Biochemist: A glutamate on one of the target's helices has the nanobody's CDR2 loop gathered around it. The target is a SiaC family regulatory phosphoprotein domain-containing protein from Salinivirgaceae, possibly just one domain of it.

The target sequence: MKPLTIKATRQSPEIYLDAEDGIMKFTGKSRPEDALLFYEPVITWIKQYANNPQPQTKVVFNLEYFNSSTTKVFKSFFECLCQIKEQAKALIIEWHYHEDDEDMQDVGEELASLYGLPFTFIAYNS

The starting nanobody: DVQLQASGGGSVQAGGSLRLSCVASQNISNVTLLGWYRQVPGSQRERVALILPFGTRYAGSVEGRFTISRDNAKNSIYLQMNNLKPEDSAVYYCRARFGTFYWGQGTQVTVSS

The two are predicted to dock like this:
């Protein structure tokens, strides 16, 4: 599979997906005008990767904010992560949040609980 | 700039009910983080009820008695408070995240025994 790289904008995150290294990274803010259109290639890529994942997959979320339309798209993404976990492959999920941002910490905790996924919570202060 | 106008507070006897309302000056349809907080003088504000992207969360002391909701068509957030107790007396503040946090001015709830 080809790597997928998307540059950040004011309204959309930087995204880096690499099947060979088993790496998925999301950084920034997610409030695209058309979330389905923006995330379509990302979800397609992740569904394909989840069919034959690497022995270890690392997913890094460093999101400052995301809107409700992004939330709907993320359902498909987290279902794919559950599929990887069910294949007995190693799955490392890092949830980064600013130490003063209790809301984003709560969001990460909600997602981990809802999908039964192992999150590592990483607070930062810059 | 976003303004939040909270209302619906008042005095009620223990066991009674109140419904708080909070109207936003901007559209809330795409806002995923909304909440009600309360504060007793001399204490920190505490989270009472939150709307999160995938559900709701309540303080243990109010779970089963309070219900948070939203009406996107009216740009409004509500807190239905049932079976009120004297310890629920506080100033209640709504909060919304439109990229950054915005607070309402607060509405007083007083519960007498």
């Amino acid at each position: 599979m080809k790597p997928l790289t998307i540059k950040a904008t004011r309204q959309s995150p930087e995204i880096y997906l690499d099947a060979e290294d088993g790496i998925m990274k999301f950084t920034g803010k997610s409030r695209p005008e058309d979330a389905l259109l923006f995330y379509e290639p990302v979800i397609t890529w992740i569904k394909q990767y989840a069919n034959n994942p690497q022995p270890q997959t690392k997913v890094v979320f460093n999101l400052e904010y995301f809107n409700s339309s992004t939330t709907k798209v993320f359902k498909s993404f987290f279902e794919c992560l559950c599929q990887i976990k069910e294949q007995a492959k190693a799955l490392i999920i890092e949830w980064h949040y600013h130490e003063d941002d209790e809301d984003m910490q709560d969001v990460g905790e909600e997602l981990a609980s809802l999908y039964g996924l192992p999150f590592t919570f990483i607070a930062y202060n810059s | 700039d976003v303004q939040l106008q909270a209302s619906g507070g008042g005095s009620v006897q223990a066991g009674g009910s109140l419904r708080l309302s909070c109207v936003a000056s901007q559209n809330i349809s795409n806002v995923t983080l909304l909440g009600w907080y309360r504060q007793v003088p001399g204490s920190q504000r505490e989270r009472v009820a939150l709307i999160l992207p995938f559900g709701t969360r309540y303080a243990g002391s109010v779970e089963g008695r309070f219900t948070i909701s939203r009406d996107n068509a009216k740009n409004s957030i509500y807190l239905q408070m049932n079976n009120l107790k004297p310890e629920d007396s506080a100033v209640y503040y709504c909060r919304a995240r439109f990229g950054t946090f915005y607070w309402g001015q607060g509405t007083q709830v007083t519960v007498s025994s």

What holds them together?

Structural biologist: Every structure here is computed, and so is every verdict on binding; nothing is measured. Numbering runs sequentially along each chain, with no antibody scheme. That glutamate is the target's Glu110, met by the binder's Leu52, Phe54 and Gly55. Binder arginines 47, 57, 95 and 97 pair with acidic target residues nearby, while CDR1 rests against the target's Phe66, Asn67 and Ser68. Each mutant is compared with the parent, the best design so far.

Biochemist: Should N30T with R57N be avoided?

Structural biologist: Yes, predicted binding drops sharply, and no reliable pose emerges. In the parent, Asn30 in CDR1 hydrogen-bonds to the target's Ser68, and Arg57 in CDR2 forms salt bridges with Asp106 and Glu109. A short, neutral asparagine cannot replace those, though either change could be responsible.

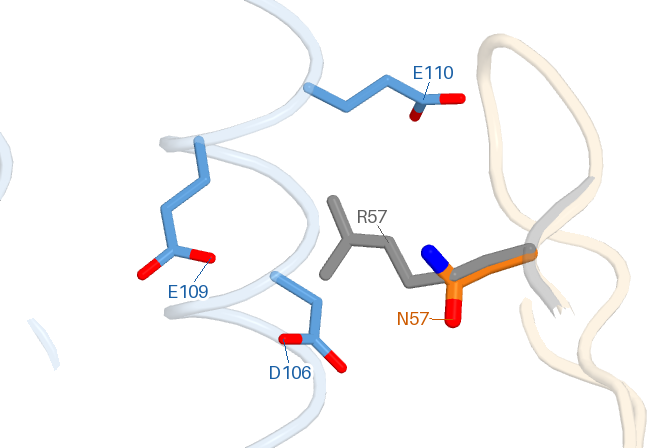
R57N laid onto the parent's pose near Asp106, Glu109 and Glu110, with the old side chain gray, the new one orange and target residues blue. Throughout, dashed lines are the polar contacts of just the one model drawn; the text counts only contacts that most of the models share.

Biochemist: If the S29G, F54L mutant were made, would it lose grip on the target?

Structural biologist: Yes, its modelled grip would loosen greatly, leaving its placement uncertain. Ser29 only grazes the target's Ser68, whereas Phe54 lies against Thr71, Glu110, Leu111 and Leu114. I suspect leucine covers that patch less well than a flat ring, but glycine could also unsettle CDR1.

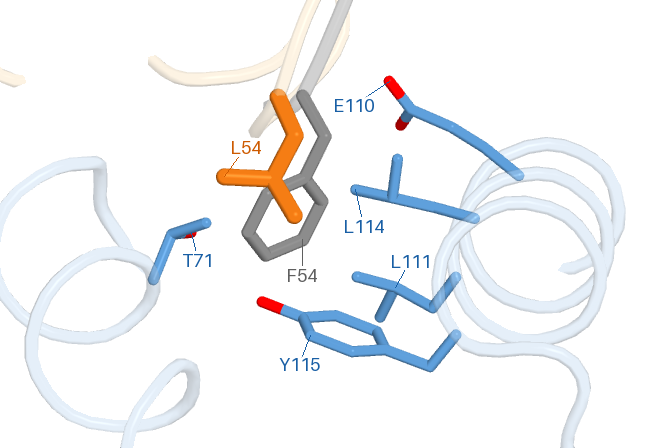
F54L among the target's Thr71, Glu110, Leu111, Leu114 and Tyr115.

Biochemist: After S29N and F54Y, does the binder bind more or less avidly?

Structural biologist: Less avidly, the prediction suggests, with no dependable pose. Tyrosine keeps the ring but brings a polar hydroxyl toward the target's leucines. This pair cannot separate that from the change at the peripheral Ser29.

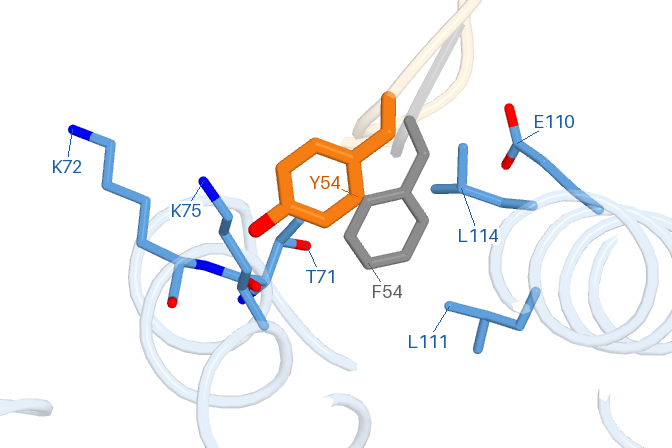
F54Y laid onto the parent's pose near Thr71, Glu110, Leu111 and Leu114.

Biochemist: Is G55S one to avoid?

Structural biologist: No, it boosts predicted binding. Gly55 reaches the target's Glu110 only through its backbone. Serine keeps that hydrogen bond and adds one from its hydroxyl, a compact partner for a glutamate. Elsewhere, the binder's Asn30 gains a bond to the Ser68 backbone, and framework Arg47 a salt bridge to Asp103. This mutant becomes the parent.

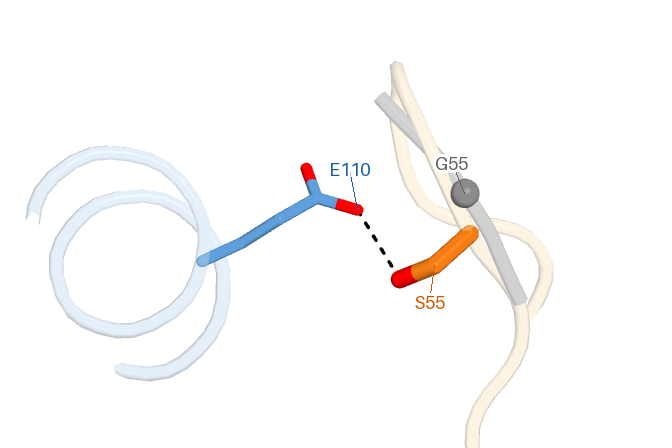
G55S beside the target's Glu110.

Biochemist: Would a mutant with F54R and G99D lose its grip?

Structural biologist: Yes, the computed grip would be far looser, with no trustworthy pose. Arginine puts a charge where Phe54 meets the target's leucines, a plausible cost. Gly99 in CDR3 only brushes Arg31 and Tyr65, and the aspartate's own effect cannot be read here.

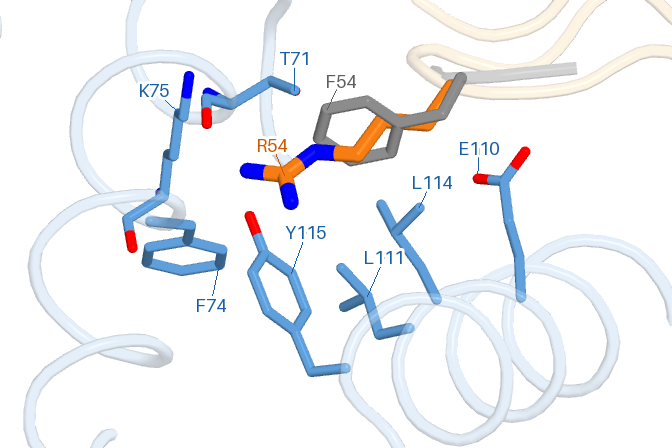
F54R laid onto the parent's pose near Thr71, Glu110, Leu111 and Leu114.

Biochemist: With L52N and R95K, is binding more or less avid?

Structural biologist: Much less avid, by the prediction, and the binder has no clear placement. Leu52 rests against the target's Asp106 and Glu110, while Arg95 in CDR3 pairs with Asp103. Asparagine gives up nonpolar surface, and lysine keeps the charge without arginine's broad hydrogen-bonding head. Either might matter.

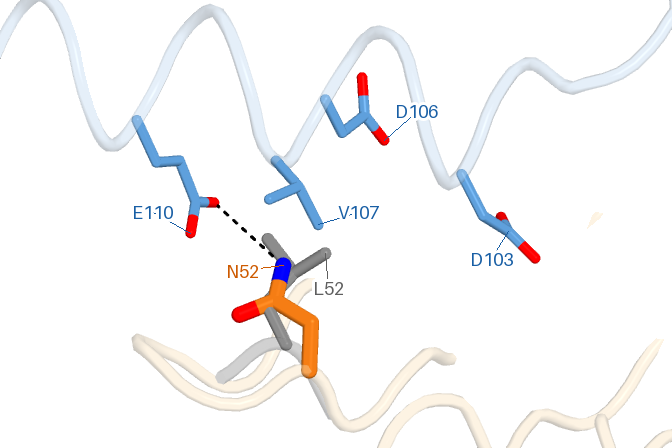
L52N near the target's Asp103, Asp106, Val107 and Glu110.

Biochemist: Should we steer clear of F54Y with R57Y?

Structural biologist: Yes, modelled binding falls steeply, without a credible pose. Tyrosine cannot make Arg57's salt bridges to the target's Asp106 and Glu109, but the ring at 54 changes too, so the blame is unresolved.

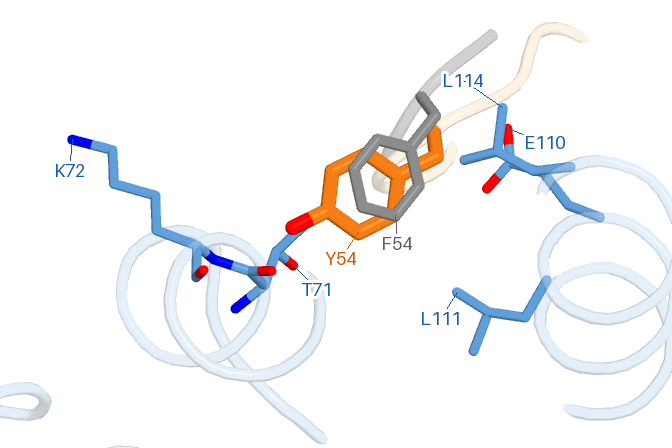
F54Y laid onto the parent's pose near Thr71, Lys72, Glu110, Leu111 and Leu114.

Biochemist: Would F54Y alone loosen the grip?

Structural biologist: Yes, greatly, according to the prediction, and again the pose is uncertain. This isolates the hydroxyl. Perhaps this parent cannot easily accommodate it near the target's Leu111 and Leu114, but there are no reliable new contacts to check.

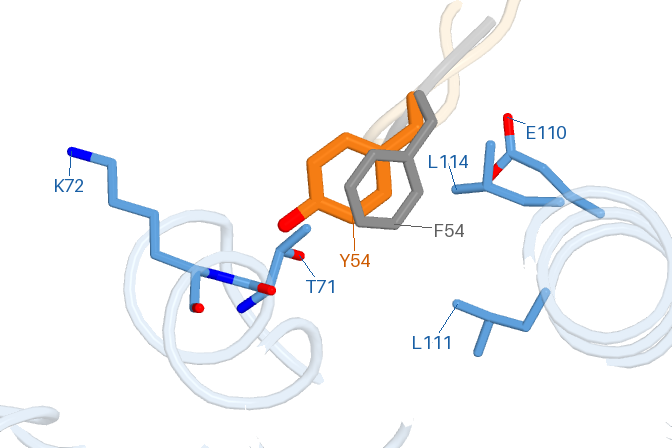
F54Y laid onto the parent's pose beside Thr71, Glu110, Leu111 and Leu114.

Biochemist: After S55F and R97F, does it bind more or less avidly?

Structural biologist: Far less avidly, the model suggests, with no convincing pose. Ser55 loses the hydroxyl that binds the target's Glu110. Arg97 in CDR3 gives up a side chain that bonds to the Glu64 backbone and pairs with Asp101 and Asp103. Bulky nonpolar rings probably suit these polar surroundings poorly.

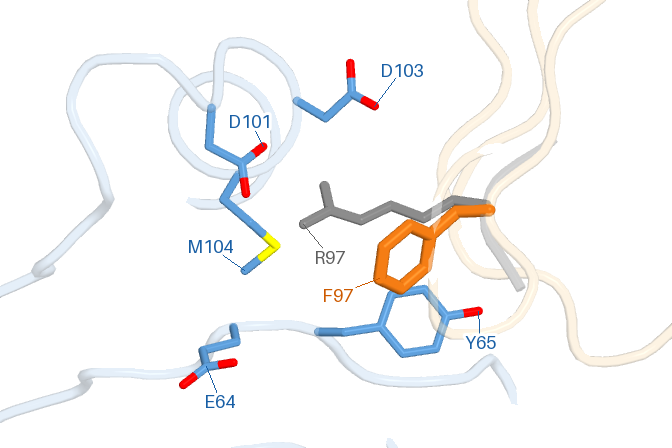
R97F laid onto the parent's pose near Glu64, Tyr65, Asp101 and Asp103.

Biochemist: Should T32N with R97N be avoided?

Structural biologist: No, predicted binding improves. Thr32 in CDR1 hydrogen-bonds to the target's Phe66 backbone. Asn32 keeps that and adds bonds to the Asn67 backbone, Ser68 and Thr71, its amide being both donor and acceptor. Asn97 still touches Tyr65 but loses the arginine's salt bridges and hydrogen bonds. The contacts point to Asn32 as the gain, though neither change is isolated. Both pass into the new parent.

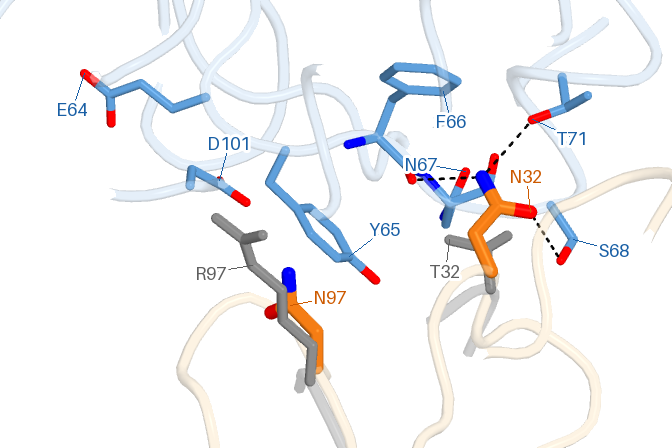
T32N and R97N with the target's Tyr65, Phe66, Asn67, Ser68, Thr71 and Asp101.

Biochemist: If N32T and L52Y were made together, would the grip slip?

Structural biologist: Yes, the predicted grip would weaken drastically, with no settled pose. Restoring threonine removes the amide that ties CDR1 down. Tyrosine may also be too large where Leu52 fits against the target's Asp106, Val107 and Glu110.

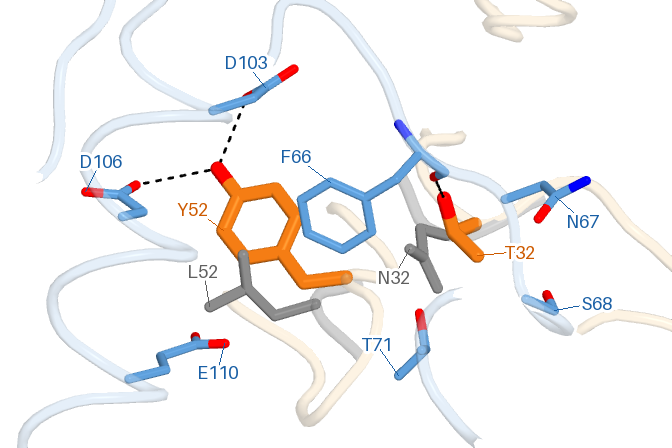
N32T and L52Y near the target's Phe66, Asn67, Ser68, Thr71, Asp106 and Glu110.

Biochemist: Do L33I and S55T make binding more or less avid?

Structural biologist: Less avid, in the model. Ile33 in CDR1 touches the target's Asp103 and Val107, as leucine does. Thr55 keeps a side-chain bond to Glu110 and leans against it, but loses the backbone bond, and the binder's Leu52 leaves Val107. The added methyl may nudge CDR2, although small gains elsewhere blur the picture.

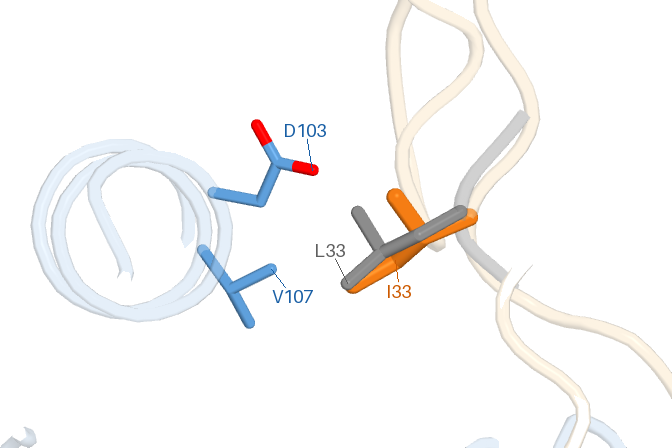
L33I beside the target's Asp103 and Val107.

Biochemist: Is N32S with R95K best avoided?

Structural biologist: Yes, computed binding drops a long way. Ser32 still bonds to the target's Phe66 backbone, but loses the hydrogen bonds to Asn67, Ser68 and Thr71. Lys95 retains the salt bridge to Asp103. The visible damage is thus at 32, where serine seems too short, though lysine may contribute.

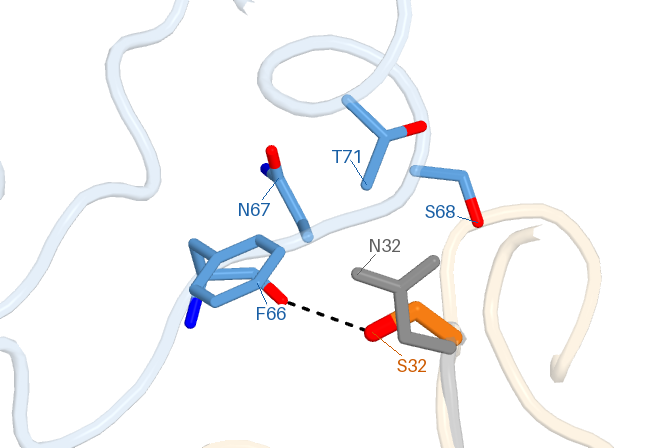
N32S with the target's Phe66, Asn67, Ser68 and Thr71.

Biochemist: Would F54Y cost grip in the parent carrying Asn32 and Asn97?

Structural biologist: Yes, its expected grip would be much weaker, and the pose unreliable. The extra CDR1 bonds apparently do not offset disturbing Phe54's fit against the target's Thr71, Leu111 and Leu114.

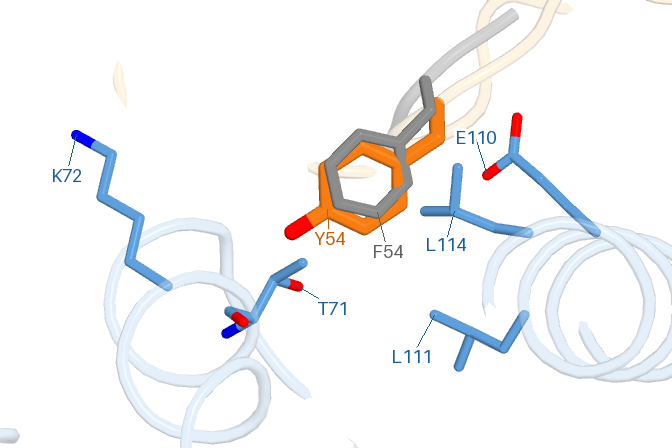
F54Y laid onto this parent's pose near Thr71, Glu110, Leu111 and Leu114.

Biochemist: After N30T and P53I, is the binder more or less avid?

Structural biologist: Less avid, the prediction indicates. Thr30 keeps the main-chain bond to the target's Ser68, but loses Asn30's contact with Asn67 and its side-chain bonds to the Ser68 and Ser69 backbone. In CDR2, Ile53 trades proline's contact with Val107 for Phe66 and Thr71, plus a backbone bond to Glu110. The binder's Asn32 also loses its bond to Ser68, and Phe54 leaves Thr71, so both loops may be less well seated.

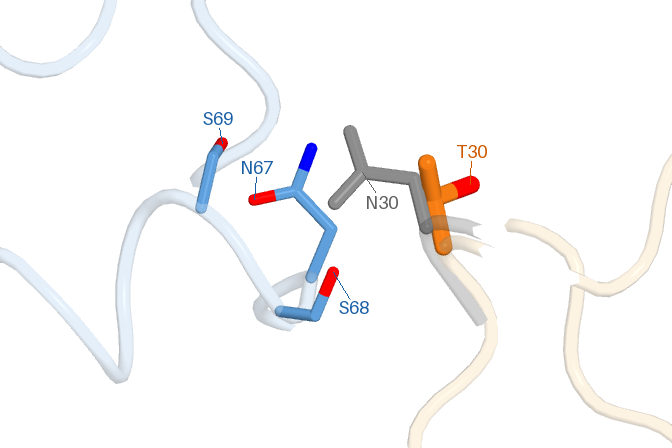
N30T beside the target's Asn67, Ser68 and Ser69.

Biochemist: Should L33M with R57L be avoided?

Structural biologist: Yes, predicted binding declines. Met33 keeps leucine's contacts with the target's Asp103 and Val107. Leu57 still touches Asp106 but has no salt bridge to it or to Glu109. Losing a positive charge over this acidic helix is the likelier cause.

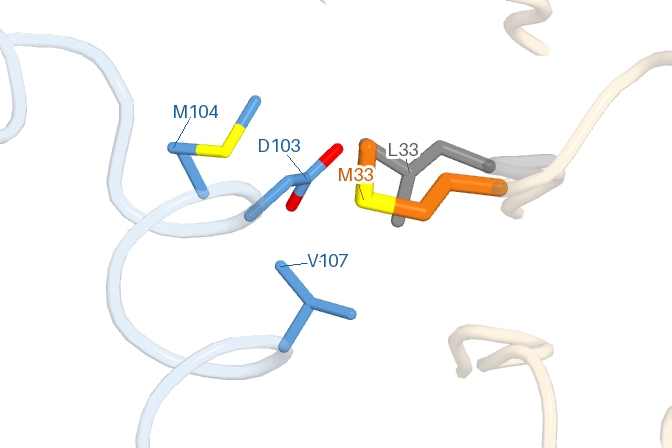
L33M near the target's Asp103, Met104 and Val107.

Biochemist: If the L33V, G99D mutant were made, would it lose grip?

Structural biologist: No, its modelled grip would tighten. Gly99 hardly reaches the target, but Asp99 lies against Lys29 and Tyr65 and forms salt bridges with Lys29 and Arg31, a basic spot on a largely acidic site. The smaller Val33 keeps Asp103 and lets go of Val107, while the binder's Pro53 gains Thr71 and Phe54 gains Lys75. The new charge pairing is a plausible cause, though not isolated, and it suggests that arginine was the trouble in the earlier F54R, G99D mutant. Both changes go into the new parent.

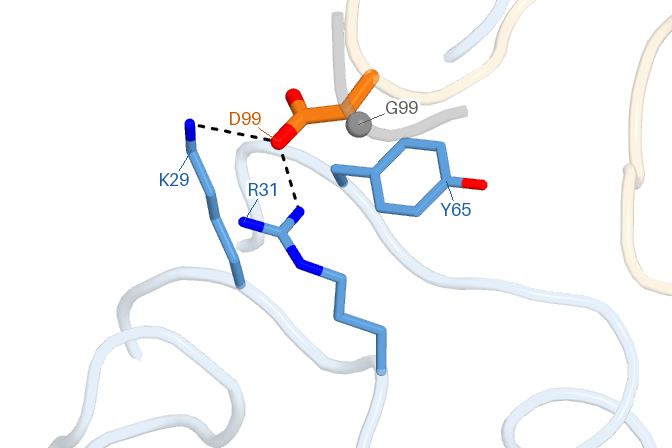
G99D with the target's Lys29, Arg31 and Tyr65.

Biochemist: After F54Y in this parent, is binding more or less avid?

Structural biologist: Apparently neither; predicted binding is about the same. Tyr54 keeps the contacts with the target's Thr71, Glu110, Leu111 and Leu114 and the backbone bond to Glu110, losing only Lys75. The contacts don't explain why the hydroxyl is tolerated now; perhaps firmer anchoring elsewhere helps. Phe54 stays.

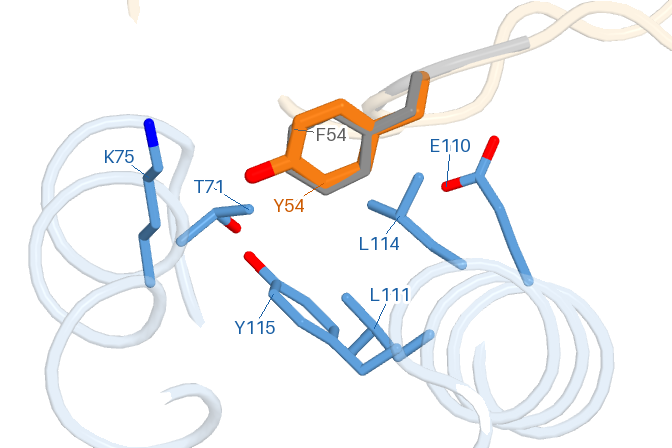
F54Y among the target's Thr71, Lys75, Glu110, Leu111 and Leu114.

Biochemist: Which design comes out best?

Structural biologist: The one carrying T32N, L33V, G55S, R97N and G99D. Its predicted binding is far better than the starting design's, and its interface is confidently modelled.

Its sequence: DVQLQASGGGSVQAGGSLRLSCVASQNISNVNVLGWYRQVPGSQRERVALILPFSTRYAGSVEGRFTISRDNAKNSIYLQMNNLKPEDSAVYYCRANFDTFYWGQGTQVTVSS

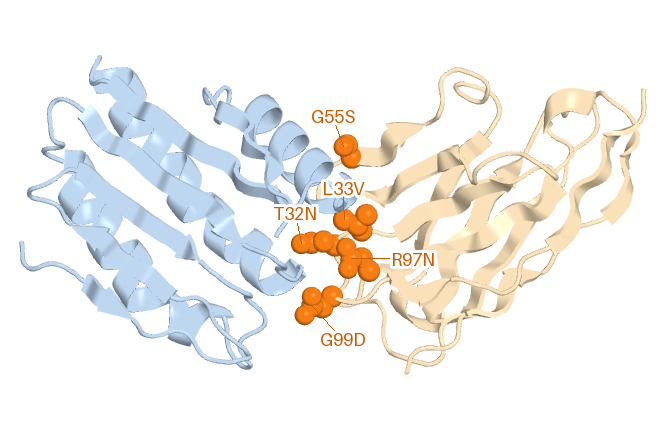
The final complex, target pale blue and binder pale orange, with side chains that differ from the start as orange spheres.

Biochemist: So what does this target want from a binder?

Structural biologist: The predictions favor phenylalanine at binder position 54, against the target's Thr71, Leu111 and Leu114, and serine at 55, bonding to Glu110. Leu52 and Pro53 complete that packing. In CDR1 they favor asparagines at 30 and 32, whose amides bond along the target's stretch from Phe66 to Thr71, with valine at 33.

Charge should match locally. Binder arginines at 47, 57 and 95 face the target's Glu102, Asp103, Asp106 and Glu109, while aspartate at 99 meets Lys29 and Arg31. Position 97 can be neutral, since its asparagine hydrogen-bonds to Asp103 in the final model.

The predictions argue against removing the charge at 57, giving up the amides at 30 and 32, enlarging Ser55, or replacing Leu52, Pro53, Arg95 or the ring at 54, though most of that evidence comes from paired changes. Even tyrosine at 54 is at best neutral, and in earlier parents it carries a large predicted cost.